# Editing a minibinder against a putative pre-16S rRNA nuclease

The target is a putative pre-16S rRNA nuclease from Planctomycetota.

Target sequence: MEGGMYDMRMRYLAIDFGDKRTGVAMGDDVLRIATPMDVVRTGSAVERERLLMKMIEAEEPDGLVVGVPLGRDGEVGDAAKKIMAYGESIGKRSGVEVHYIDERMTSVVADEQMAMTGLTHKQKKARRDALAAAAILKRFLDQLPG

Starting binder: PPLADLPPEEQRLVRRRQQARRNVRIYVATEAEELFLAYRAGRLTAEELAEQLRALAEQGTEIMRIIAQ

Co-folded model of the target and the binder:
């Protein structure tokens, strides 16, 4: 009956919205690991939401986690307002609850790591985007009770 | 029986477990690559890399055991 406890897990899909590239990661509240899944590449907000909806329908998450670029003092600036509006839109369309996570500190480690490697510029960007979404999700999972 | 022959809720549980296994494999591969890159960058010795890869494999094995229950 041990499998029953894992089957009751809450699954989360994290989204790191970007102007041209949007990272996606998956995880759950039992394993508490964050797996980078994909990068949506489009400059169109409409097309981005369409592609994200397909992922949400395929993965069937119980919650969405959206990284928000807050200001140094925790202020909700124009960039954060835009991202939260994207989160509100896809939350309404999907019917999935949206959680917001301060992303100010989640991407620094990935950038530092890549600066010291032999990866091409294109490879560094792809890895950074995928890892950033996973870092956002890991921060959210670390905050969950239990 | 084949997945399609199961009741819909049982099909969902099978899919969710399959998704979890896929995600763990991606996680382990991603973490292993990050360790290798740290080694190539001089942030890990060969001994430290070997130790951390072993720990990662043990973590992956334990996670797969949880999912298989």
């Amino acid at each position: 009956m041990e499998g029953g406890m894992y089957d009751m897990r809450m699954r989360y899909l994290a989204i790191d919205f970007g102007d041209k590239r949007t990272g996606v990661a998956m995880g759950d509240d039992v394993l508490r690991i964050a797996t980078p899944m994909d990068v949506v590449r489009t400059g169109s907000a409409v097309e981005r939401e369409r592609l994200l909806m397909k992922m949400i329908e395929a993965e069937e998450p119980d919650g969405l986690v959206v990284g928000v670029p807050l200001g140094r003092d925790g202020e909700v600036g124009d960039a954060a307002k835009k991202i939260m509006a994207y989160g509100e839109s896809i939350g309404k369309r999907s019917g999935v609850e949206v959680h917001y996570i301060d992303e100010r500190m989640t991407s620094v480690v990935a950038d530092e790591q890549m600066a010291m490697t032999g990866l091409t510029h294109k490879q560094k960007k792809a890895r950074r985007d995928a890892l950033a979404a996973a870092a956002i999700l890991k921060r959210f999972l670390d905050q969950l009770p239990g | 029986p084949p997945l399609a022959d199961l009741p819909p809720e049982e099909q969902r549980l099978v899919r969710r477990r399959q998704q979890a296994r896929r995600n763990v494999r991606i996680y382990v591969a991603t973490e292993a690559e990050e360790l290798f890159l740290a080694y190539r960058a001089g942030r890990l010795t060969a001994e430290e890399l070997a130790e951390q890869l072993r720990a990662l494999a043990e973590q992956g094995t334990e996670i797969m055991r949880i999912i298989a229950q």

All complexes here are computer models, and all binding outcomes are predictions rather than measurements.

## p.Arg12Met + p.Glu33Tyr + p.Ala41Gln

In the binder's first helix, Arg12 and Glu33 form salt bridges with target Glu60 and Arg127 respectively, and Ala41 rests against target Met116. Should these edits go into affinity maturation?

Prediction: No; they seem to undermine binding.

Binder Gln41 hydrogen-bonds to the backbone of target Gln113, but uncharged Met12 and Tyr33 give up their salt bridges, which may cost more. The starting binder remains the running best.

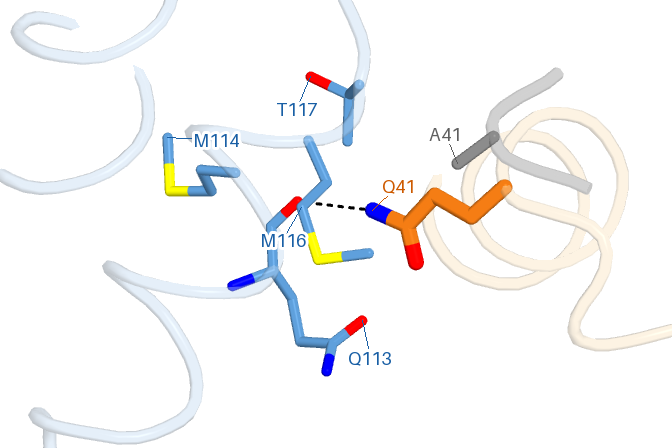
Here p.Ala41Gln appears by target Gln113, Met116 and Thr117, with the old side chain gray, the new one orange and the target blue. The close-ups each come from a single predicted structure, whose polar contacts are dashed; a bond that most other predictions lack is treated as absent in the text.

## p.Arg17Asn + p.Glu33Tyr + p.Glu34Ile

Binder Arg17 pairs with target Asp7, and Glu33 and Glu34 with target Arg127. Is this variant's binding stronger or weaker?

Prediction: Neither; about equal.

Binder Asn17 hydrogen-bonds to target Arg9, while Tyr33 and Ile34 lean on target Arg127 and Leu131. These contacts may offset the lost charge pairs. Nothing carries forward.

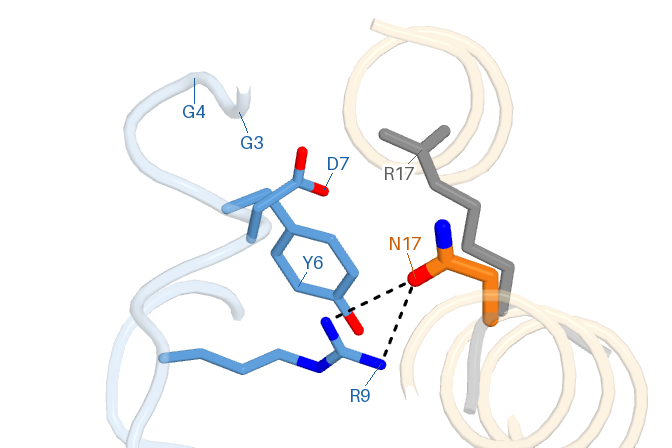
The p.Arg17Asn edit near target Tyr6, Asp7 and Arg9.

## p.Arg15Asn + p.Leu37Met + p.Gln59Tyr

Binder Arg15 pairs with target Glu60, Leu37 lies against target Thr117 and Arg127, and Gln59, in the second helix, grazes target Ile33. Does this variant bind more weakly?

Prediction: Yes, much more weakly.

The variant cannot be placed reliably on the target, so there are no trustworthy contacts to explain why. It is dropped.

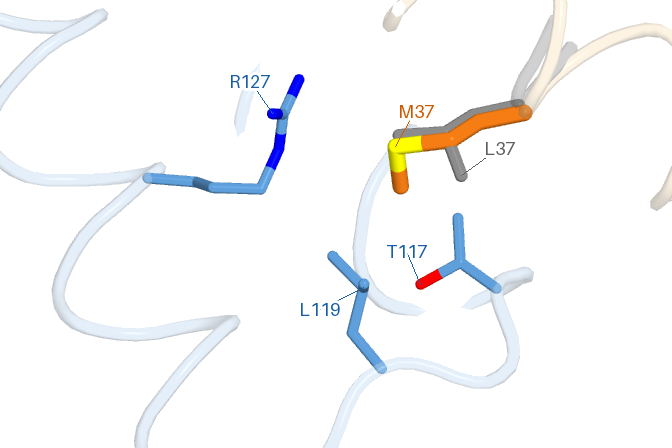
The p.Leu37Met edit, overlaid on the earlier pose, with target Thr117, Leu119 and Arg127.

## p.Arg12Lys + p.Thr30Val

Binder Arg12 pairs with target Glu60, and Thr30 sits against target Pro36. Suppose both edits are introduced: what happens to binding?

Prediction: It likely improves.

Binder Lys12 only brushes target Glu60, while Val30 keeps the proline contact. Swapping a hydroxyl for a methyl plausibly suits that nonpolar ring, though neither edit is tested alone. This becomes the running best.

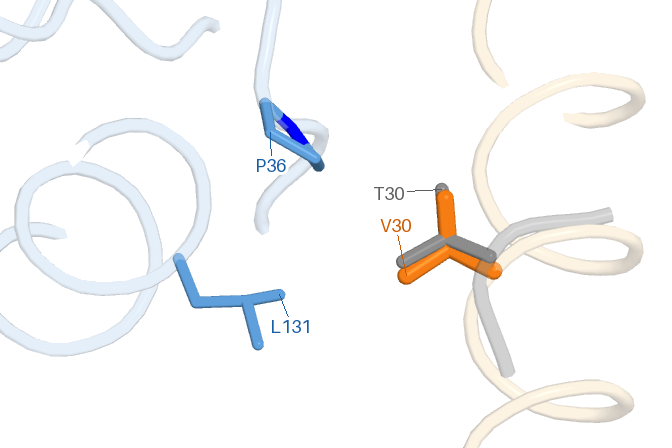
The p.Thr30Val edit with target Pro36 and Leu131.

## p.Glu10Lys + p.Val14Ser + p.Glu34Gln

Binder Glu10 and Val14 have no lasting target contact; Glu34 pairs with target Arg127. Would these edits disrupt binding?

Prediction: No, binding looks undisturbed.

Binder Lys10 and Ser14 stay clear of the interface, and Gln34 just reaches target Leu131. The lost salt bridge seems dispensable, but the running best stands.

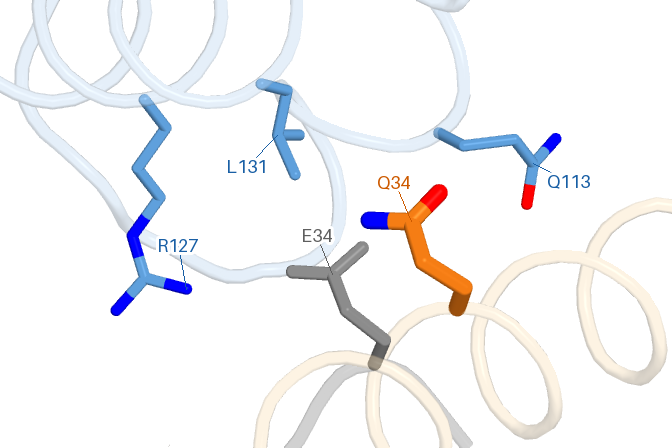
The p.Glu34Gln edit with target Gln113, Arg127 and Leu131.

## p.Glu10Val + p.Arg17Gln + p.Ala41Glu

Binder Glu10 is off the interface, Arg17 pairs with target Asp7, and Ala41 touches target Met116. Would these edits compromise the binder's hold?

Prediction: Yes, probably severely.

Binder Gln17 loses target Asp7 without finding another partner, as Asn17 did, and Leu13 also lets go of it. Binder Glu41 adds only glancing contacts. Loosening around target Asp7 may contribute, and the edits are discarded.

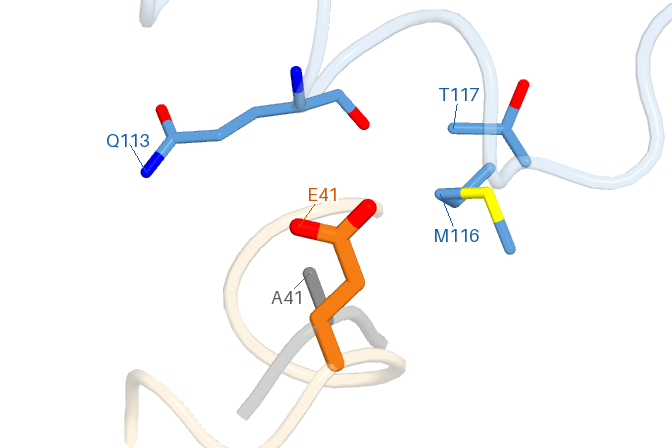
The p.Ala41Glu edit with target Gln113, Met116 and Thr117.

## p.Ala4Glu + p.Asn23Asp + p.Ile63Asn

Binder Ala4 lies in a loop off the interface. Asn23 touches target Thr35 and Met37, with a backbone hydrogen bond to the former, and Ile63 meets target Leu31 and Ile33. Should these edits go into affinity maturation?

Prediction: Yes; they seem to boost binding.

Binder Asp23 keeps the hydrogen bond and adds a salt bridge to target Arg11, a plausible source of the gain. Binder Asn63 retains target Leu31, and Glu4 stays free. All three join the running best.

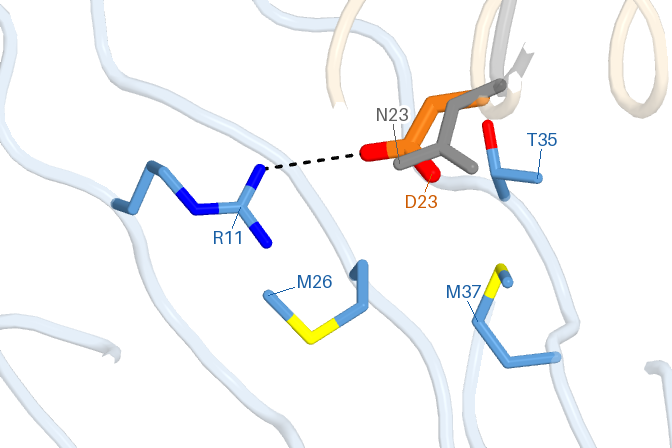
The p.Asn23Asp edit with target Arg11, Thr35 and Met37.

## p.Arg16Tyr + p.Glu33Val

Binder Arg16 has a backbone hydrogen bond with target Arg9, lies along target Arg11 and pairs with target Asp62. Binder Glu33 pairs with target Arg127. Stronger binding or weaker?

Prediction: Far weaker.

Binder Tyr16 still touches target Arg9 and Arg11, but both salt bridges and the hydrogen bond disappear, and the binder repositions. These polar links probably help set its alignment. The running best stands.

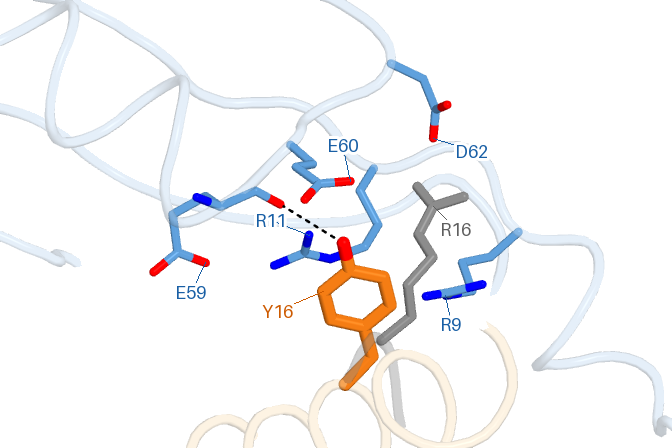
The p.Arg16Tyr edit with target Arg9, Arg11, Glu60 and Asp62.

## p.Arg22His + p.Ile66Leu

Binder Arg22 touches target Met37 and pairs with target Glu59, but sits near the like-charged target Arg11. Binder Ile66 contacts target Tyr6 and Leu31. Do these edits weaken binding?

Prediction: No, it is about equivalent.

The binder moves: His22 disengages, and Leu66 trades target Tyr6 for Val30. Losing both an attraction and a repulsion may even out. Neither edit is kept.

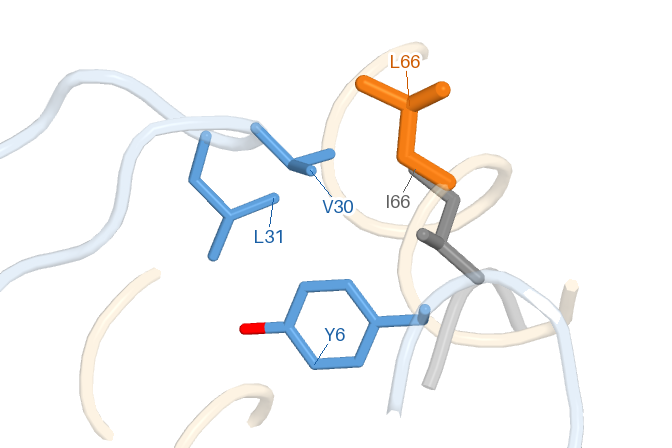
The p.Ile66Leu edit with target Tyr6, Val30 and Leu31.

## p.Arg16Gln + p.Ala41Tyr

Binder Arg16 engages target Arg9, Arg11 and Asp62, while Ala41 now only skims target Met116 and Thr117. What happens if both are replaced?

Prediction: Binding probably weakens sharply.

The binder sits differently, with Gln16 grazing target Tyr6 and Tyr41 finding no partner. Losing the arginine's reach and charge is again a likely cause, though every enlargement of binder Ala41 also accompanies a decline. Both edits are dropped.

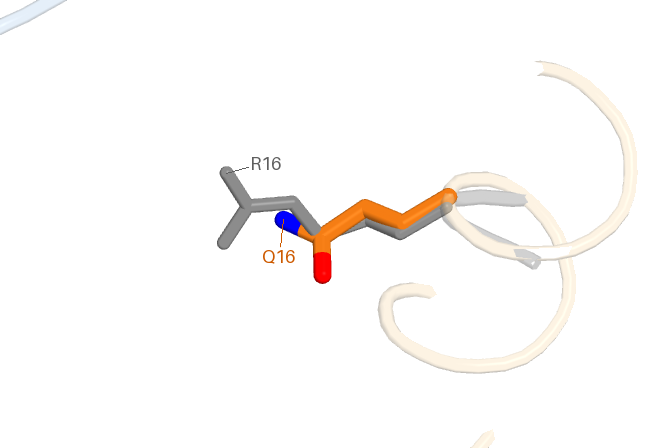
The p.Arg16Gln edit, with the old binder overlaid on the new pose and no target residue close enough to draw.

## p.Arg17Lys + p.Val24Leu

Binder Arg17 pairs with target Asp7, and Val24 lightly touches target Leu31 and Ile33. Would these conservative edits disrupt binding?

Prediction: Yes, badly.

Binder Lys17 keeps the salt bridge and Leu24 nestles against target Ile33, yet binder Arg16 and Gln19 lose hydrogen bonds to target Arg9 and Arg11. The bulkier leucine may nudge the helix. The running best is unchanged.

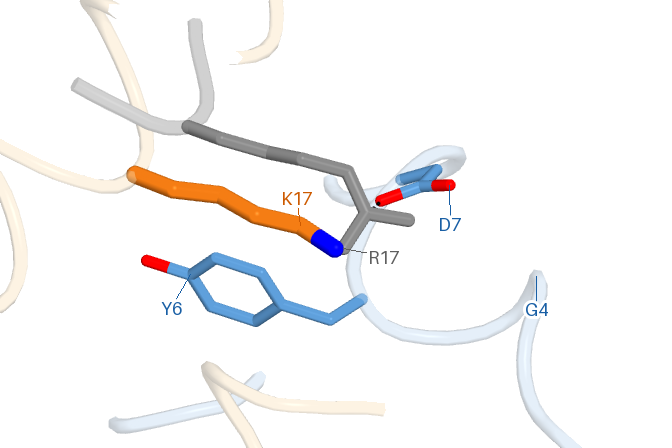
The p.Arg17Lys edit with target Gly4, Tyr6 and Asp7.

## p.Gln19Lys + p.Arg22Asp

Binder Gln19 hydrogen-bonds to target Arg11 and the backbone of target Ala58. Binder Arg22 pairs with target Glu59, close to target Arg11. Would these edits compromise the hold?

Prediction: Unlikely; it probably tightens.

Neither new residue makes a firm contact, but binder Lys12 and Arg16 now pair with target Glu60, replacing Arg15. Relieved repulsion from target Arg11 could help, though His22 brought no gain, so the explanation is incomplete. This becomes the running best.

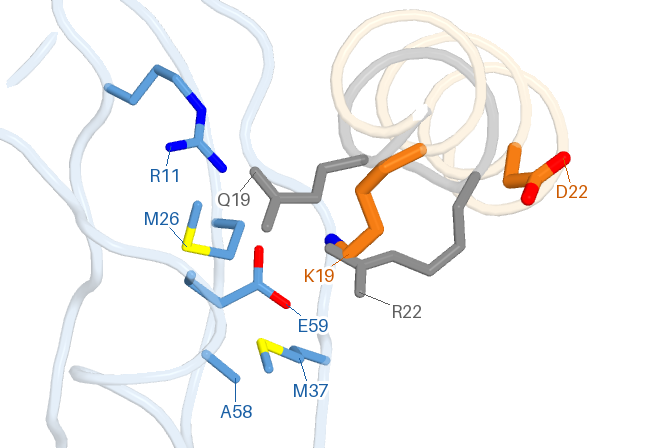
The p.Gln19Lys + p.Arg22Asp edits with target Arg11, Met37, Ala58 and Glu59.

## p.Arg17Ser + p.Ile66Val

Binder Arg17 pairs with target Asp7, and Ile66 rests on target Tyr6 and Leu31. Should these edits go into affinity maturation?

Prediction: No; they seem to weaken binding.

Binder Val66 keeps both neighbors, but Ser17 loses the salt bridge, and binder Gln69 loses a backbone hydrogen bond with target Met5. The shorter side chains probably grip this region less well. Both are discarded.

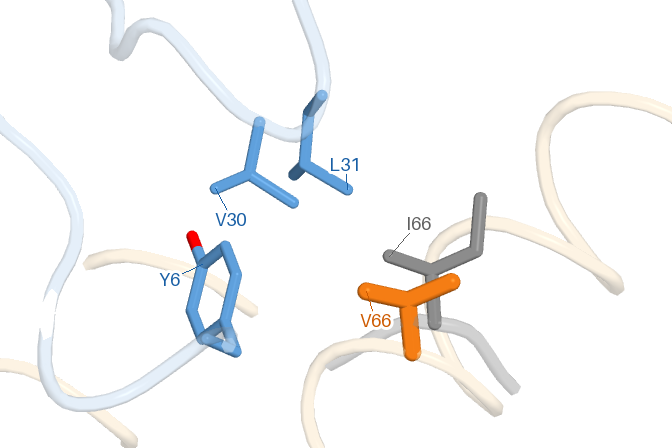
The p.Ile66Val edit with target Tyr6, Val30 and Leu31.

## p.Leu13Ile + p.Gln69Phe

Binder Leu13 lies against target Asp7, and the terminal Gln69 bonds backbone to backbone with target Met5. Stronger binding or weaker?

Prediction: Much weaker.

Binder Phe69 preserves that bond, but Ile13 only brushes the target, and Arg16 loses its hydrogen bond with target Arg9. Isoleucine's different branching may fit poorly. The running best stands.

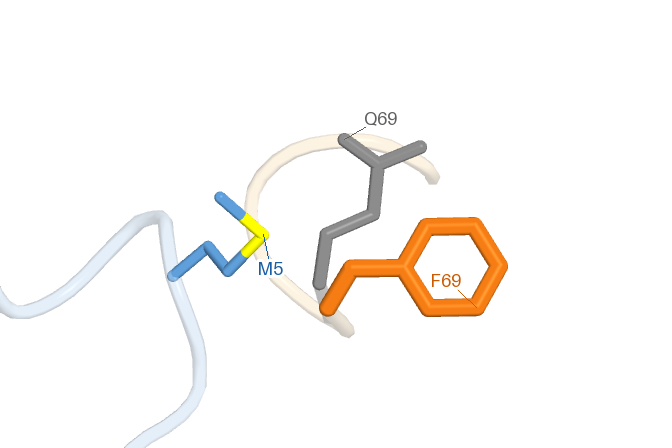
The p.Gln69Phe edit with target Met5.

## p.Tyr27Leu + p.Gln69Glu

Binder Tyr27 covers target Ile33, and Gln69 holds the backbone of target Met5. Does this variant bind more weakly?

Prediction: Yes, by a wide margin.

Both contacts survive, but the binder shifts, and its Asp23 and Ile26 lose their links to target Thr35. The aromatic ring may brace the helix, although the added terminal charge could also matter. Neither edit stays.

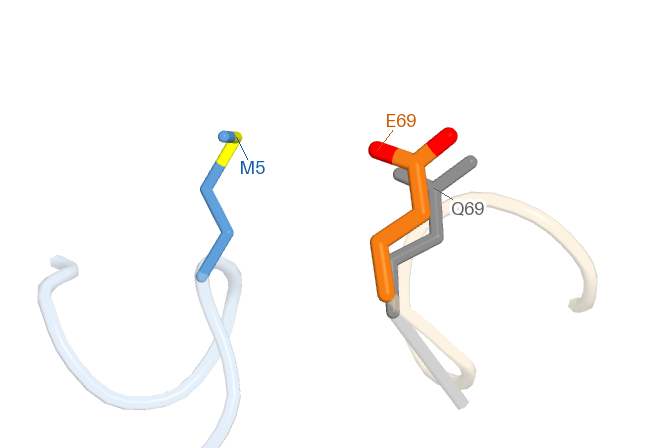
The p.Gln69Glu edit with target Met5.

## p.Leu13Glu + p.Val24Thr

Binder Leu13 touches target Asp7, and Val24 skims target Leu31 and Ile33. What happens to binding with both edits?

Prediction: It probably weakens greatly.

No dependable arrangement of the complex emerges. Binder Glu13 could repel target Asp7, and Thr24 brings a hydroxyl toward nonpolar residues, but both explanations are conjecture. The edits are dropped.

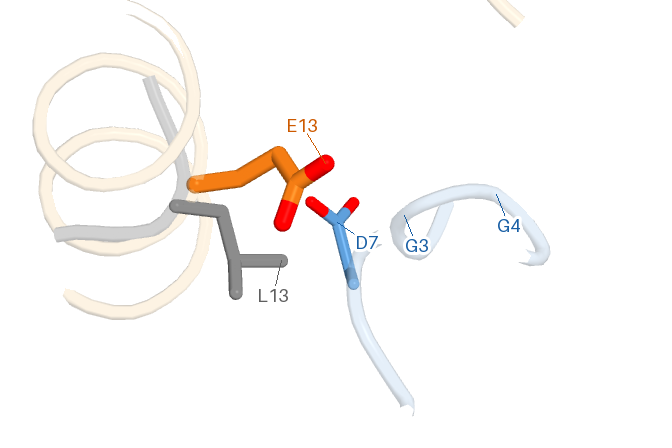
The p.Leu13Glu edit, overlaid on the earlier pose, with target Gly3, Gly4 and Asp7.

## What this target wants

The overall best carries p.Ala4Glu + p.Arg12Lys + p.Gln19Lys + p.Arg22Asp + p.Asn23Asp + p.Thr30Val + p.Ile63Asn. Its interface is modeled confidently, and it is predicted to bind far better than the start.

Final binder: PPLEDLPPEEQKLVRRRQKARDDVRIYVAVEAEELFLAYRAGRLTAEELAEQLRALAEQGTENMRIIAQ

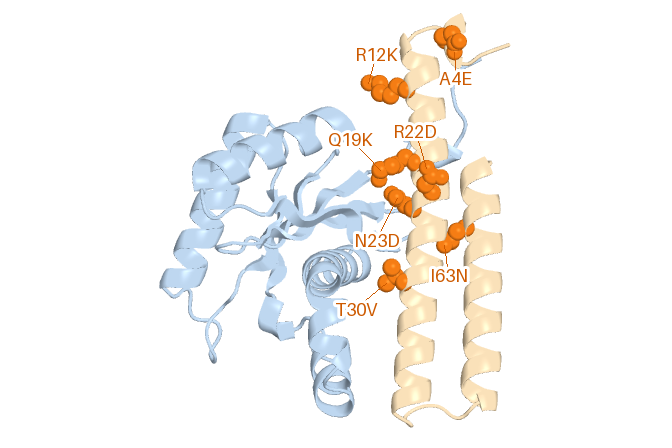
The final complex, with the target pale blue, the binder pale orange and changed side chains as orange spheres.

Because edits always come in groups, individual preferences are inferred. The predictions favor positive binder residues facing target acids: Lys12 and especially Arg16 by Glu60, and Arg17 by Asp7. They favor binder Asp23 against target Thr35, near Arg11, with Glu33 facing target Arg127.

For close packing, they favor binder Leu13 at target Asp7, small Ala20 at target Tyr6, Ile26 at target Thr35, aromatic Tyr27 over target Ile33, and Ile66 and Ile67 against target Tyr6 and Leu31. Binder positions 22 and 34 appear able to give up their salt bridges.

The predictions argue against enlarging binder Ala41 or replacing its Leu13, Arg16, Val24, Tyr27 or Gln69, even with a similar residue.